# Mutating a helical minibinder against a small secreted fungal protein

The binder covers a patch of strands and loops on a small secreted protein from Aspergillaceae. The strands present a tryptophan, a histidine and a leucine, and the surrounding loops carry polar and charged side chains.

Target sequence: MRLSTLLTQVPLACASQLDPTLGSTLNVTVLGARHNRSTLECWALQPGFETSTQPGTSGSSVLDLGAVQGNASFTAIPAEFDGGRHNAPALQWVVFLSGLAHITLPNSTAEAWIEGGKNGAILALDTADVSALGHYTVYPSKERTVALEVPLGKDGVPGHRVLHGGACQGDELLD

Starting binder, 63 residues: ASEADDEEDEYTIKAIKEAMREMQRSGDHTPEERAEMYRLFELLEALRKKLKKRKRKRKKKAA

The predicted pose of the binder on its target:
């Protein structure tokens, strides 16, 4: 029996090794609220990545984001757009597919720079009932910024560990 | 030559992304640092567009 054949067969039982450079958690920037003010935090989602058994992605890394409900939106934001001060309209995922979102807070120096693409997903949880002033977003890209917005379902805020205050930083994000 | 230009631009794109990532690590930015982040992202977008346009022209010429 060839040793190389056994090694290629056994890794399916240890499929978490298909991409050893992927970290164990997905880390997301979260627009939250505390003391009636919007906040920024970096969350490590829990549970972390697992090995997919779904046809089409079997052996890949997958993380369950939890329940969603209502209507998703696709937003095309003009180049160099100032979104002004607002709250999240619902507890929702906001997934920037392109462009850049620069998020600032009215009573804090914390800020986030969300580049569209693989690290473009954030949670927006600062609805008006928990945050009096909301947040600001500016879209400085010279091209359209595109976002997908997906409201959370009942009990849909994912399990997490708070890594720190402020947005997720470089090493915490996907390469 | 055009493939060598692609490699140079891809290297520059990587360097710009690393500079932006390093600036984000401090968290709190002065107005000057925010302006620099905007400038770096503008450069990044311009290079990505240039690279995409050159690759598209090469595909058309090869066809």
């Amino acid at each position: 029996m060839r040793l190389s054949t056994l090694l290629t067969q056994v890794p399916l039982a240890c499929a978490s090794q298909l991409d050893p450079t992927l970290g164990s958690t997905l880390n997301v920037t979260v627009l939250g609220a505390r003391h009636n003010r919007s906040t920024l935090e970096c969350w490590a989602l829990q549970p972390g990545f697992e090995t997919s058994t779904q046809p089409g992605t079997s052996g890949s890394s997958v993380l369950d984001l939890g329940a969603v409900q209502g209507n998703a939106s696709f937003t095309a934001i003009p180049a160099e757009f100032d979104g002004g001060r607002h709250n999240a309209p619902a507890l929702q995922w906001v997934v920037f597919l392109s462009g850049l979102a620069h998020i600032t807070l009215p009573n804090s120096t914390a800020e986030a720079w969300i580049e569209g693409g693989k690290n473009g997903a954030i949670l927006a949880l600062d609805t008006a009932d928990v945050s009096a002033l909301g947040h600001y977003t500016v879209y400085p890209s010279k091209e359209r910024t595109v976002a997908l917005e997906v409201p959370l379902g009942k009990d849909g805020v994912p399990g997490h560990r708070v890594l720190h205050g402020g947005a997720c930083q470089g090493d915490e994000l996907l390469d | 030559a055009s493939e060598a230009d692609d490699e140079e631009d891809e290297y520059t794109i990587k360097a710009i992304k690393e500079a932006m990532r390093e600036m984000q690590r401090s968290g709190d930015h002065t107005p000057e640092e925010r302006a620099e982040m905007y400038r770096l992202f503008e450069l990044l977008e311009a290079l990505r567009k240039k690279l995409k346009k050159r690759k598209r022209k090469r595909k058309k010429k090869a066809a």

The binder's second helix lies across target L100, H102 and W113 and reaches the target loop from P140 to E143. Its first helix meets target W113 and Q169 to D171, while the loop between the helices runs past target T109 and E111. Every structure here is computed, and every statement about binding is a prediction that has not been measured.

## Step 1: R34E

Binder R34, on the second helix, rests against target H102 and W113 and forms a salt bridge with E111. R34E yields a binder predicted to grip the target less firmly than the starting design, which remains the current lead. The mutant cannot be placed reliably, but a carboxylate near target E111 would plausibly be repelled.

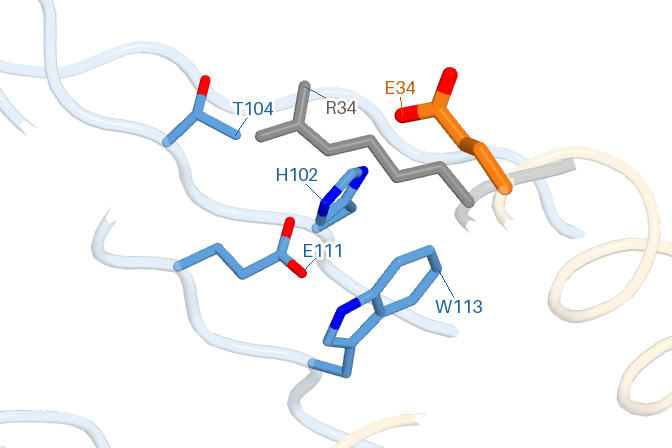
R34E beside target H102, E111 and W113, with the old side chain gray, the new one orange and target residues blue. Here and below, any dashes link polar atoms that lie close in one sampled model; the text follows the consensus of the predictions, so the two can differ.

## Step 2: Y38F

Binder Y38, one turn along, hydrogen-bonds to target H102 and nestles against H102, W113 and P140. If the binder takes on Y38F, its engagement is expected to be badly impaired. No dependable binding mode emerges. Since only the hydroxyl is removed, I suspect its hydrogen bond matters greatly.

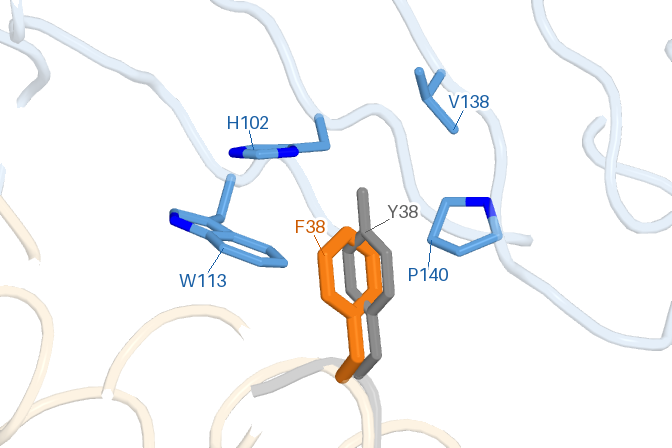
Y38F with target H102, W113, V138 and P140.

## Step 3: L44Y

Binder L44, on the second helix, only grazes target E115. For L44Y, predicted binding moves in neither direction to speak of, and the leucine stays. The tyrosine contacts and hydrogen-bonds to E115, but binder R48 loses its salt bridge there and binder R21 leaves target G170. The gains and losses may cancel.

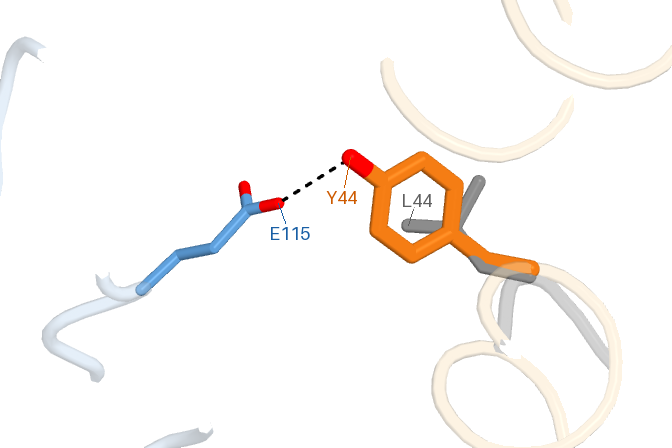
L44Y with target E115.

## Step 4: R34N

R34N puts a short, neutral amide in place of the arginine that touches target H102, E111 and W113. I'd call it a predicted loser against the current lead. There is no trustworthy complex to inspect; perhaps asparagine gives up the arginine's contacts and, being a poor helix former, offers little in return.

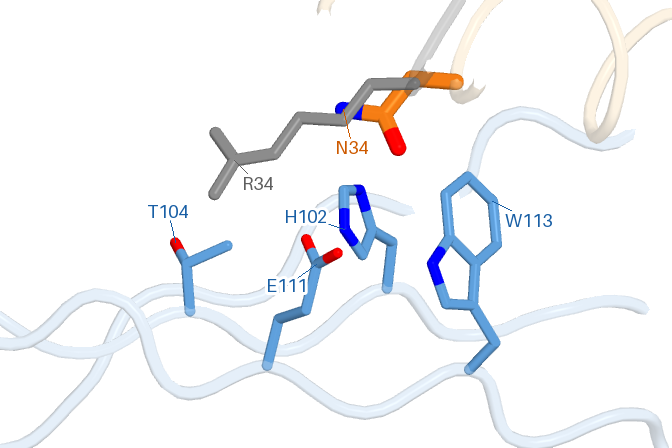
R34N with target H102, T104, E111 and W113.

## Step 5: H29S

Binder H29, in the connecting loop, leans on target E111 and hydrogen-bonds to it. With H29S, the binder is computed to bind much more strongly, and it becomes the current lead. Serine bonds to E111 through both side chain and backbone, and binder G27 gains a backbone-to-backbone bond with it, although binder R21 loses target G170. The smaller residue probably lets the two main chains draw together.

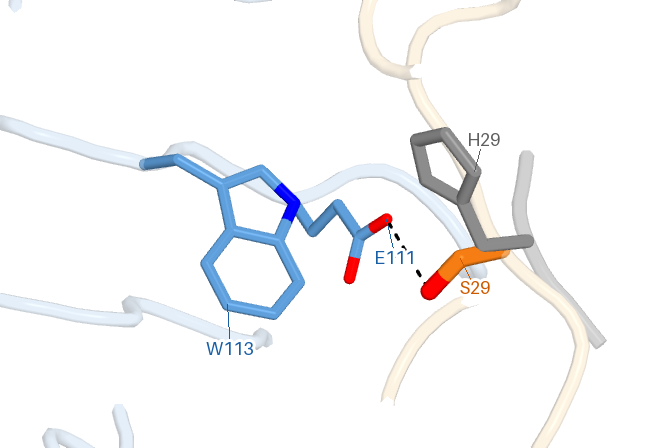
H29S with target E111 and W113.

## Step 6: S26Q

Binder S26, in the same loop, just brushes target Q169. S26Q gives a binder modelled to hold on about as firmly as the current lead, and is not kept. The glutamine finds no lasting partner. A backbone bond to target E111 is lost at binder G27 and another gained at D28, apparently an even trade.

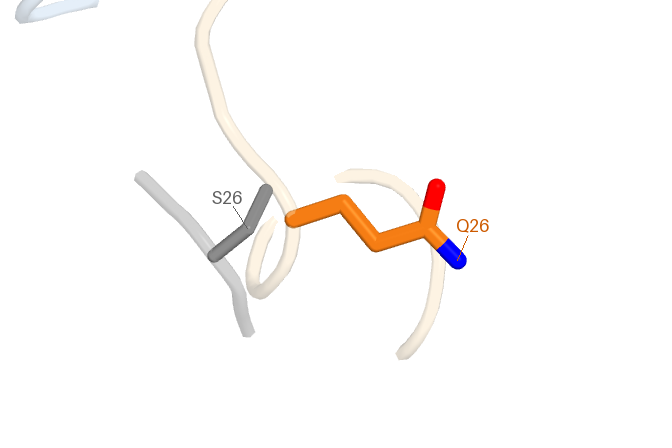
S26Q, with no target residue near enough to draw.

## Step 7: E42K

Binder E42, on the second helix, lies against target K142. With E42K, engagement is predicted to be severely impaired. The binder has no well-defined placement, so I can only infer that facing one lysine with another turns a favorable charge pairing into repulsion.

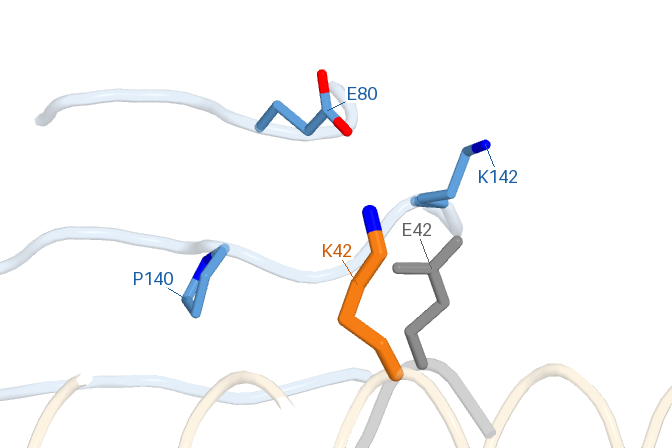
E42K with target E80, P140 and K142.

## Step 8: D28S

Binder D28, in the loop, sits against target T109. D28S sends predicted binding upward and joins H29S in the current lead. Serine touches the same threonine, so the contacts do not explain the gain. Removing a negative charge near target E111 may help.

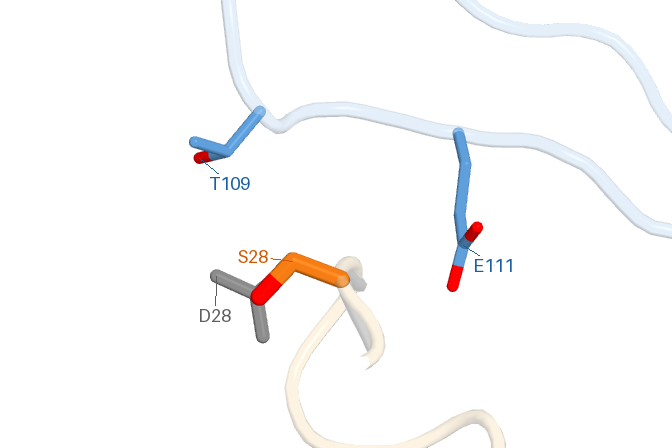
D28S with target T109 and E111.

## Step 9: R25D

Binder R25, on the first helix, hydrogen-bonds through its backbone to target Q169. On the prediction, I'd call R25D a loss. Aspartate keeps that bond, settles against Q169 and adds a bond to the backbone of target G170. These extra contacts do not account for the decline, though nearby target D171 could disfavor another acid.

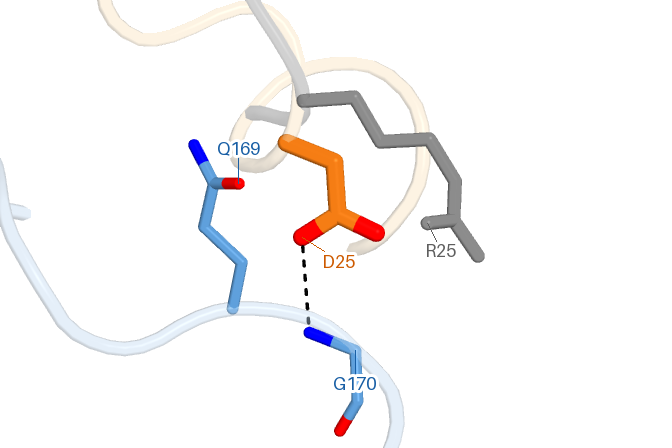
R25D with target Q169 and G170.

## Step 10: E45Y

Binder E45, on the second helix, contacts target S141 and hydrogen-bonds to it and to the K142 backbone, despite lying near the like-charged E143. The E45Y mutant is computed to bind far more weakly than the current lead. Tyrosine touches and bonds to target E143 instead, and binder K49 loses its salt bridge to that residue. The ring seems unable to replace the glutamate's hold on this loop.

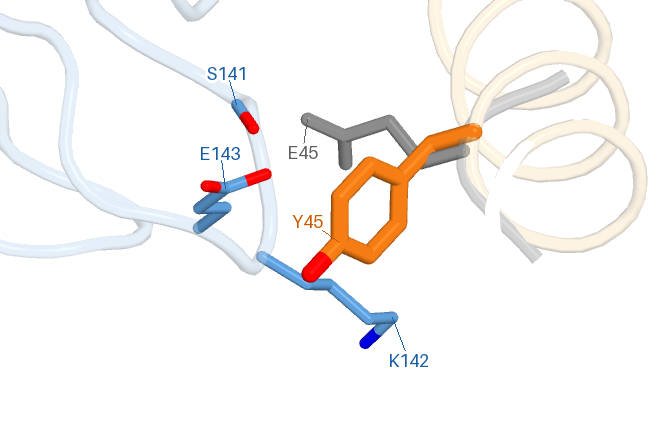
E45Y with target S141, K142 and E143.

## Step 11: S29E

Binder S29 holds target E111 through backbone and side-chain hydrogen bonds. S29E yields a much looser predicted grip. The glutamate lies against target T109 instead. Binder S28 trades T109 for a backbone bond to E111, binder G27 loses its own bond to E111, and binder R34 comes off target W113. Added bulk and like charge probably push the loop out of register.

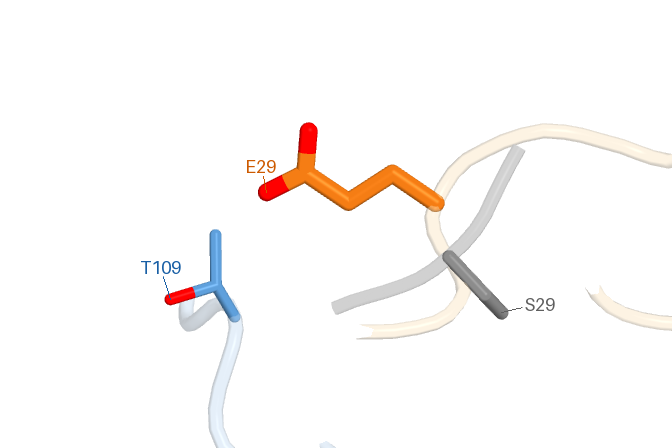
S29E with target T109, the old binder superposed on the new pose.

## Step 12: E45G

E45G removes the binder side chain that bonds to target S141 and the K142 backbone. If the binder takes it on, engagement is expected to suffer greatly. Glycine makes no stable contact and may also loosen the helix. Together with the tyrosine result, this suggests those bonds outweigh any repulsion from target E143.

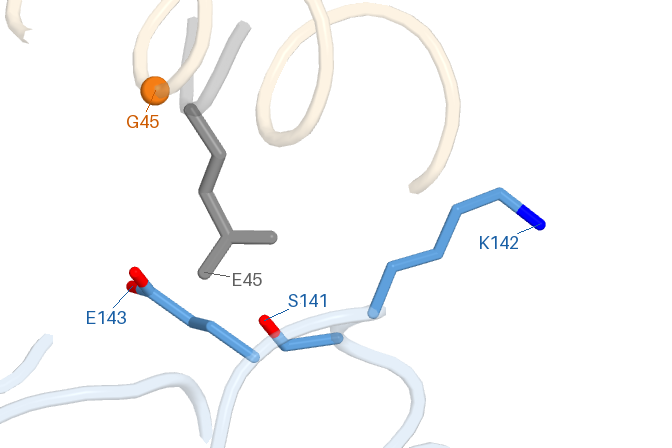
E45G with target S141, K142 and E143.

## Step 13: M37F

Binder M37, on the second helix, rests on target W113. For M37F, the direction of predicted binding is downward. Phenylalanine still meets W113, so the contacts offer no clear cause. A rigid ring may follow the indole surface less well than flexible methionine.

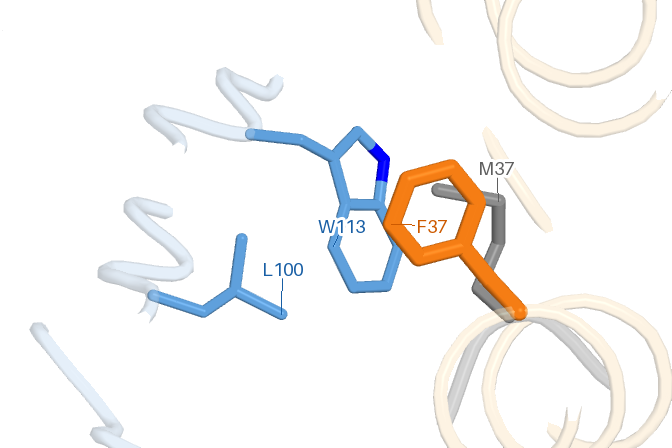
M37F with target L100 and W113.

## Step 14: M37Y

M37Y swaps the same methionine, lying on target W113, for a hydroxyl-bearing ring. I'd call it a heavy loser for modelled binding. Tyrosine reaches target L100 as well as W113, but binder F41 and E45 both lose touch with target S141. The extra bulk may lever the helix away from that loop.

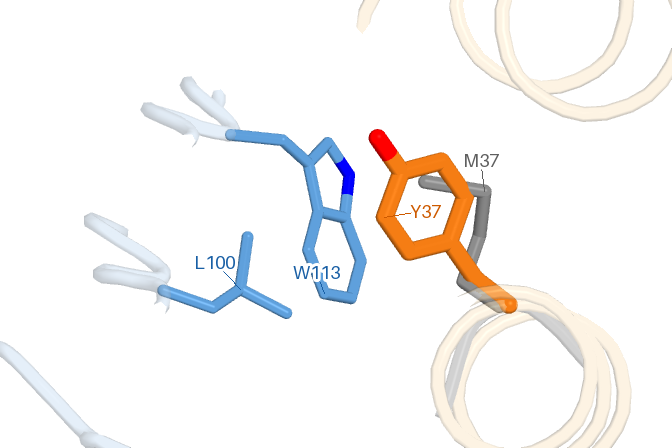
M37Y with target L100 and W113.

## Step 15: Y38L

In the current lead, binder Y38 hydrogen-bonds to target H102 and lies against W113 and P140. With Y38L, computed binding is far weaker. Leucine touches target P140 and S141 but neither H102 nor W113. Binder E45 loses its bonds to the target loop, binder E42 takes over the one to the K142 backbone, and both acids gain like-charged neighbors. The helix appears to shift without its tyrosine anchor.

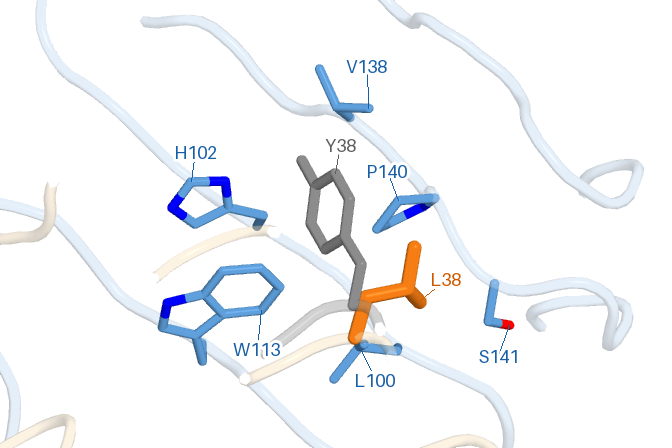
Y38L with target H102, W113, P140 and S141.

## Step 16: R34T

R34T puts a small, branched side chain where binder R34 contacts target H102 and W113 and pairs with E111. The resulting binder is predicted to grip more firmly, and becomes the current lead. Threonine keeps only the H102 contact, while binder Y38 now also presses against H102.

The salt bridge is evidently dispensable here, and threonine may let the tyrosine seat better. Glutamate and asparagine may lack the shape for this, but they were tried before the loop mutations, so the comparison is imperfect.

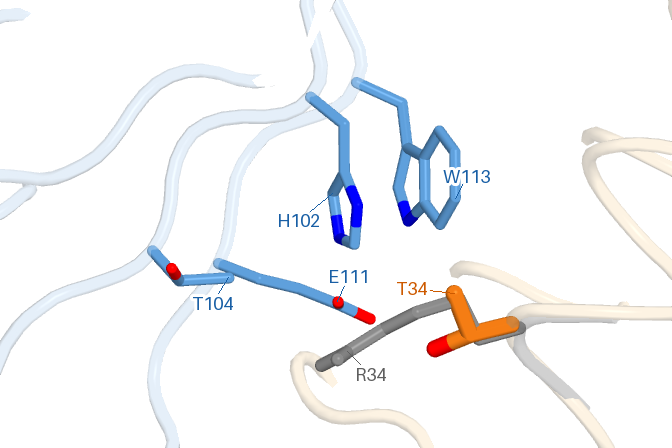
R34T with target H102, T104, E111 and W113.

## Step 17: Y38M

Binder Y38 now sits against target H102, W113 and P140, still hydrogen-bonded to the histidine. With Y38M, engagement is expected to be sharply impaired. No reliable arrangement of the complex is found. Like phenylalanine and leucine, methionine lacks the hydroxyl that bonds to H102, the likeliest common cause.

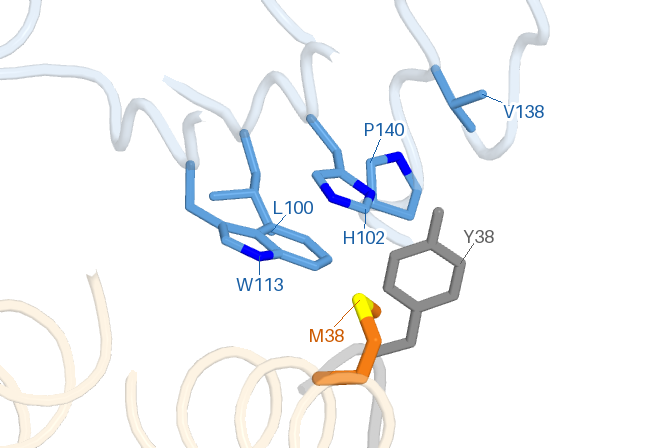
Y38M with target L100, H102, W113 and P140.

## The design with D28S+H29S+R34T

The best design carries D28S+H29S+R34T. It is predicted to bind far better than the start, with a confidently modelled interface.

Final sequence: ASEADDEEDEYTIKAIKEAMREMQRSGSSTPEETAEMYRLFELLEALRKKLKKRKRKRKKKAA

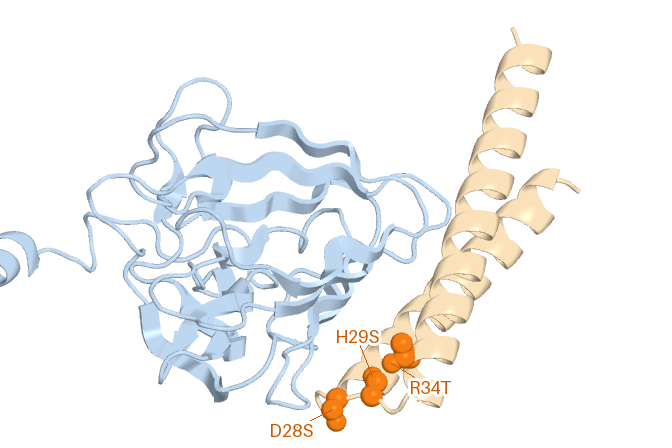
The whole final complex, with the target pale blue, the binder pale orange and side chains that differ from the start as orange spheres.

The predictions favor a second helix anchored by tyrosine at binder position 38, bonded to target H102, and glutamate at 45, bonded to target S141 and the K142 backbone. They prefer flexible methionine at 37 against target W113 and, with the mutated loop, threonine at 34 against H102. Binder F41 covers target G99, L100, E115 and S141, and binder R48 pairs with E115, though neither was varied. In the binder loop, small serines at 28 and 29 are favored, with the main chain bonding to target E111.

The predictions argue against aromatic rings at binder position 37, lysine at 42 opposite target K142, and acids at 25, 29 or 34, near the target's own carboxylates. They also give little reward for added contacts that come at the cost of existing hydrogen bonds or salt bridges.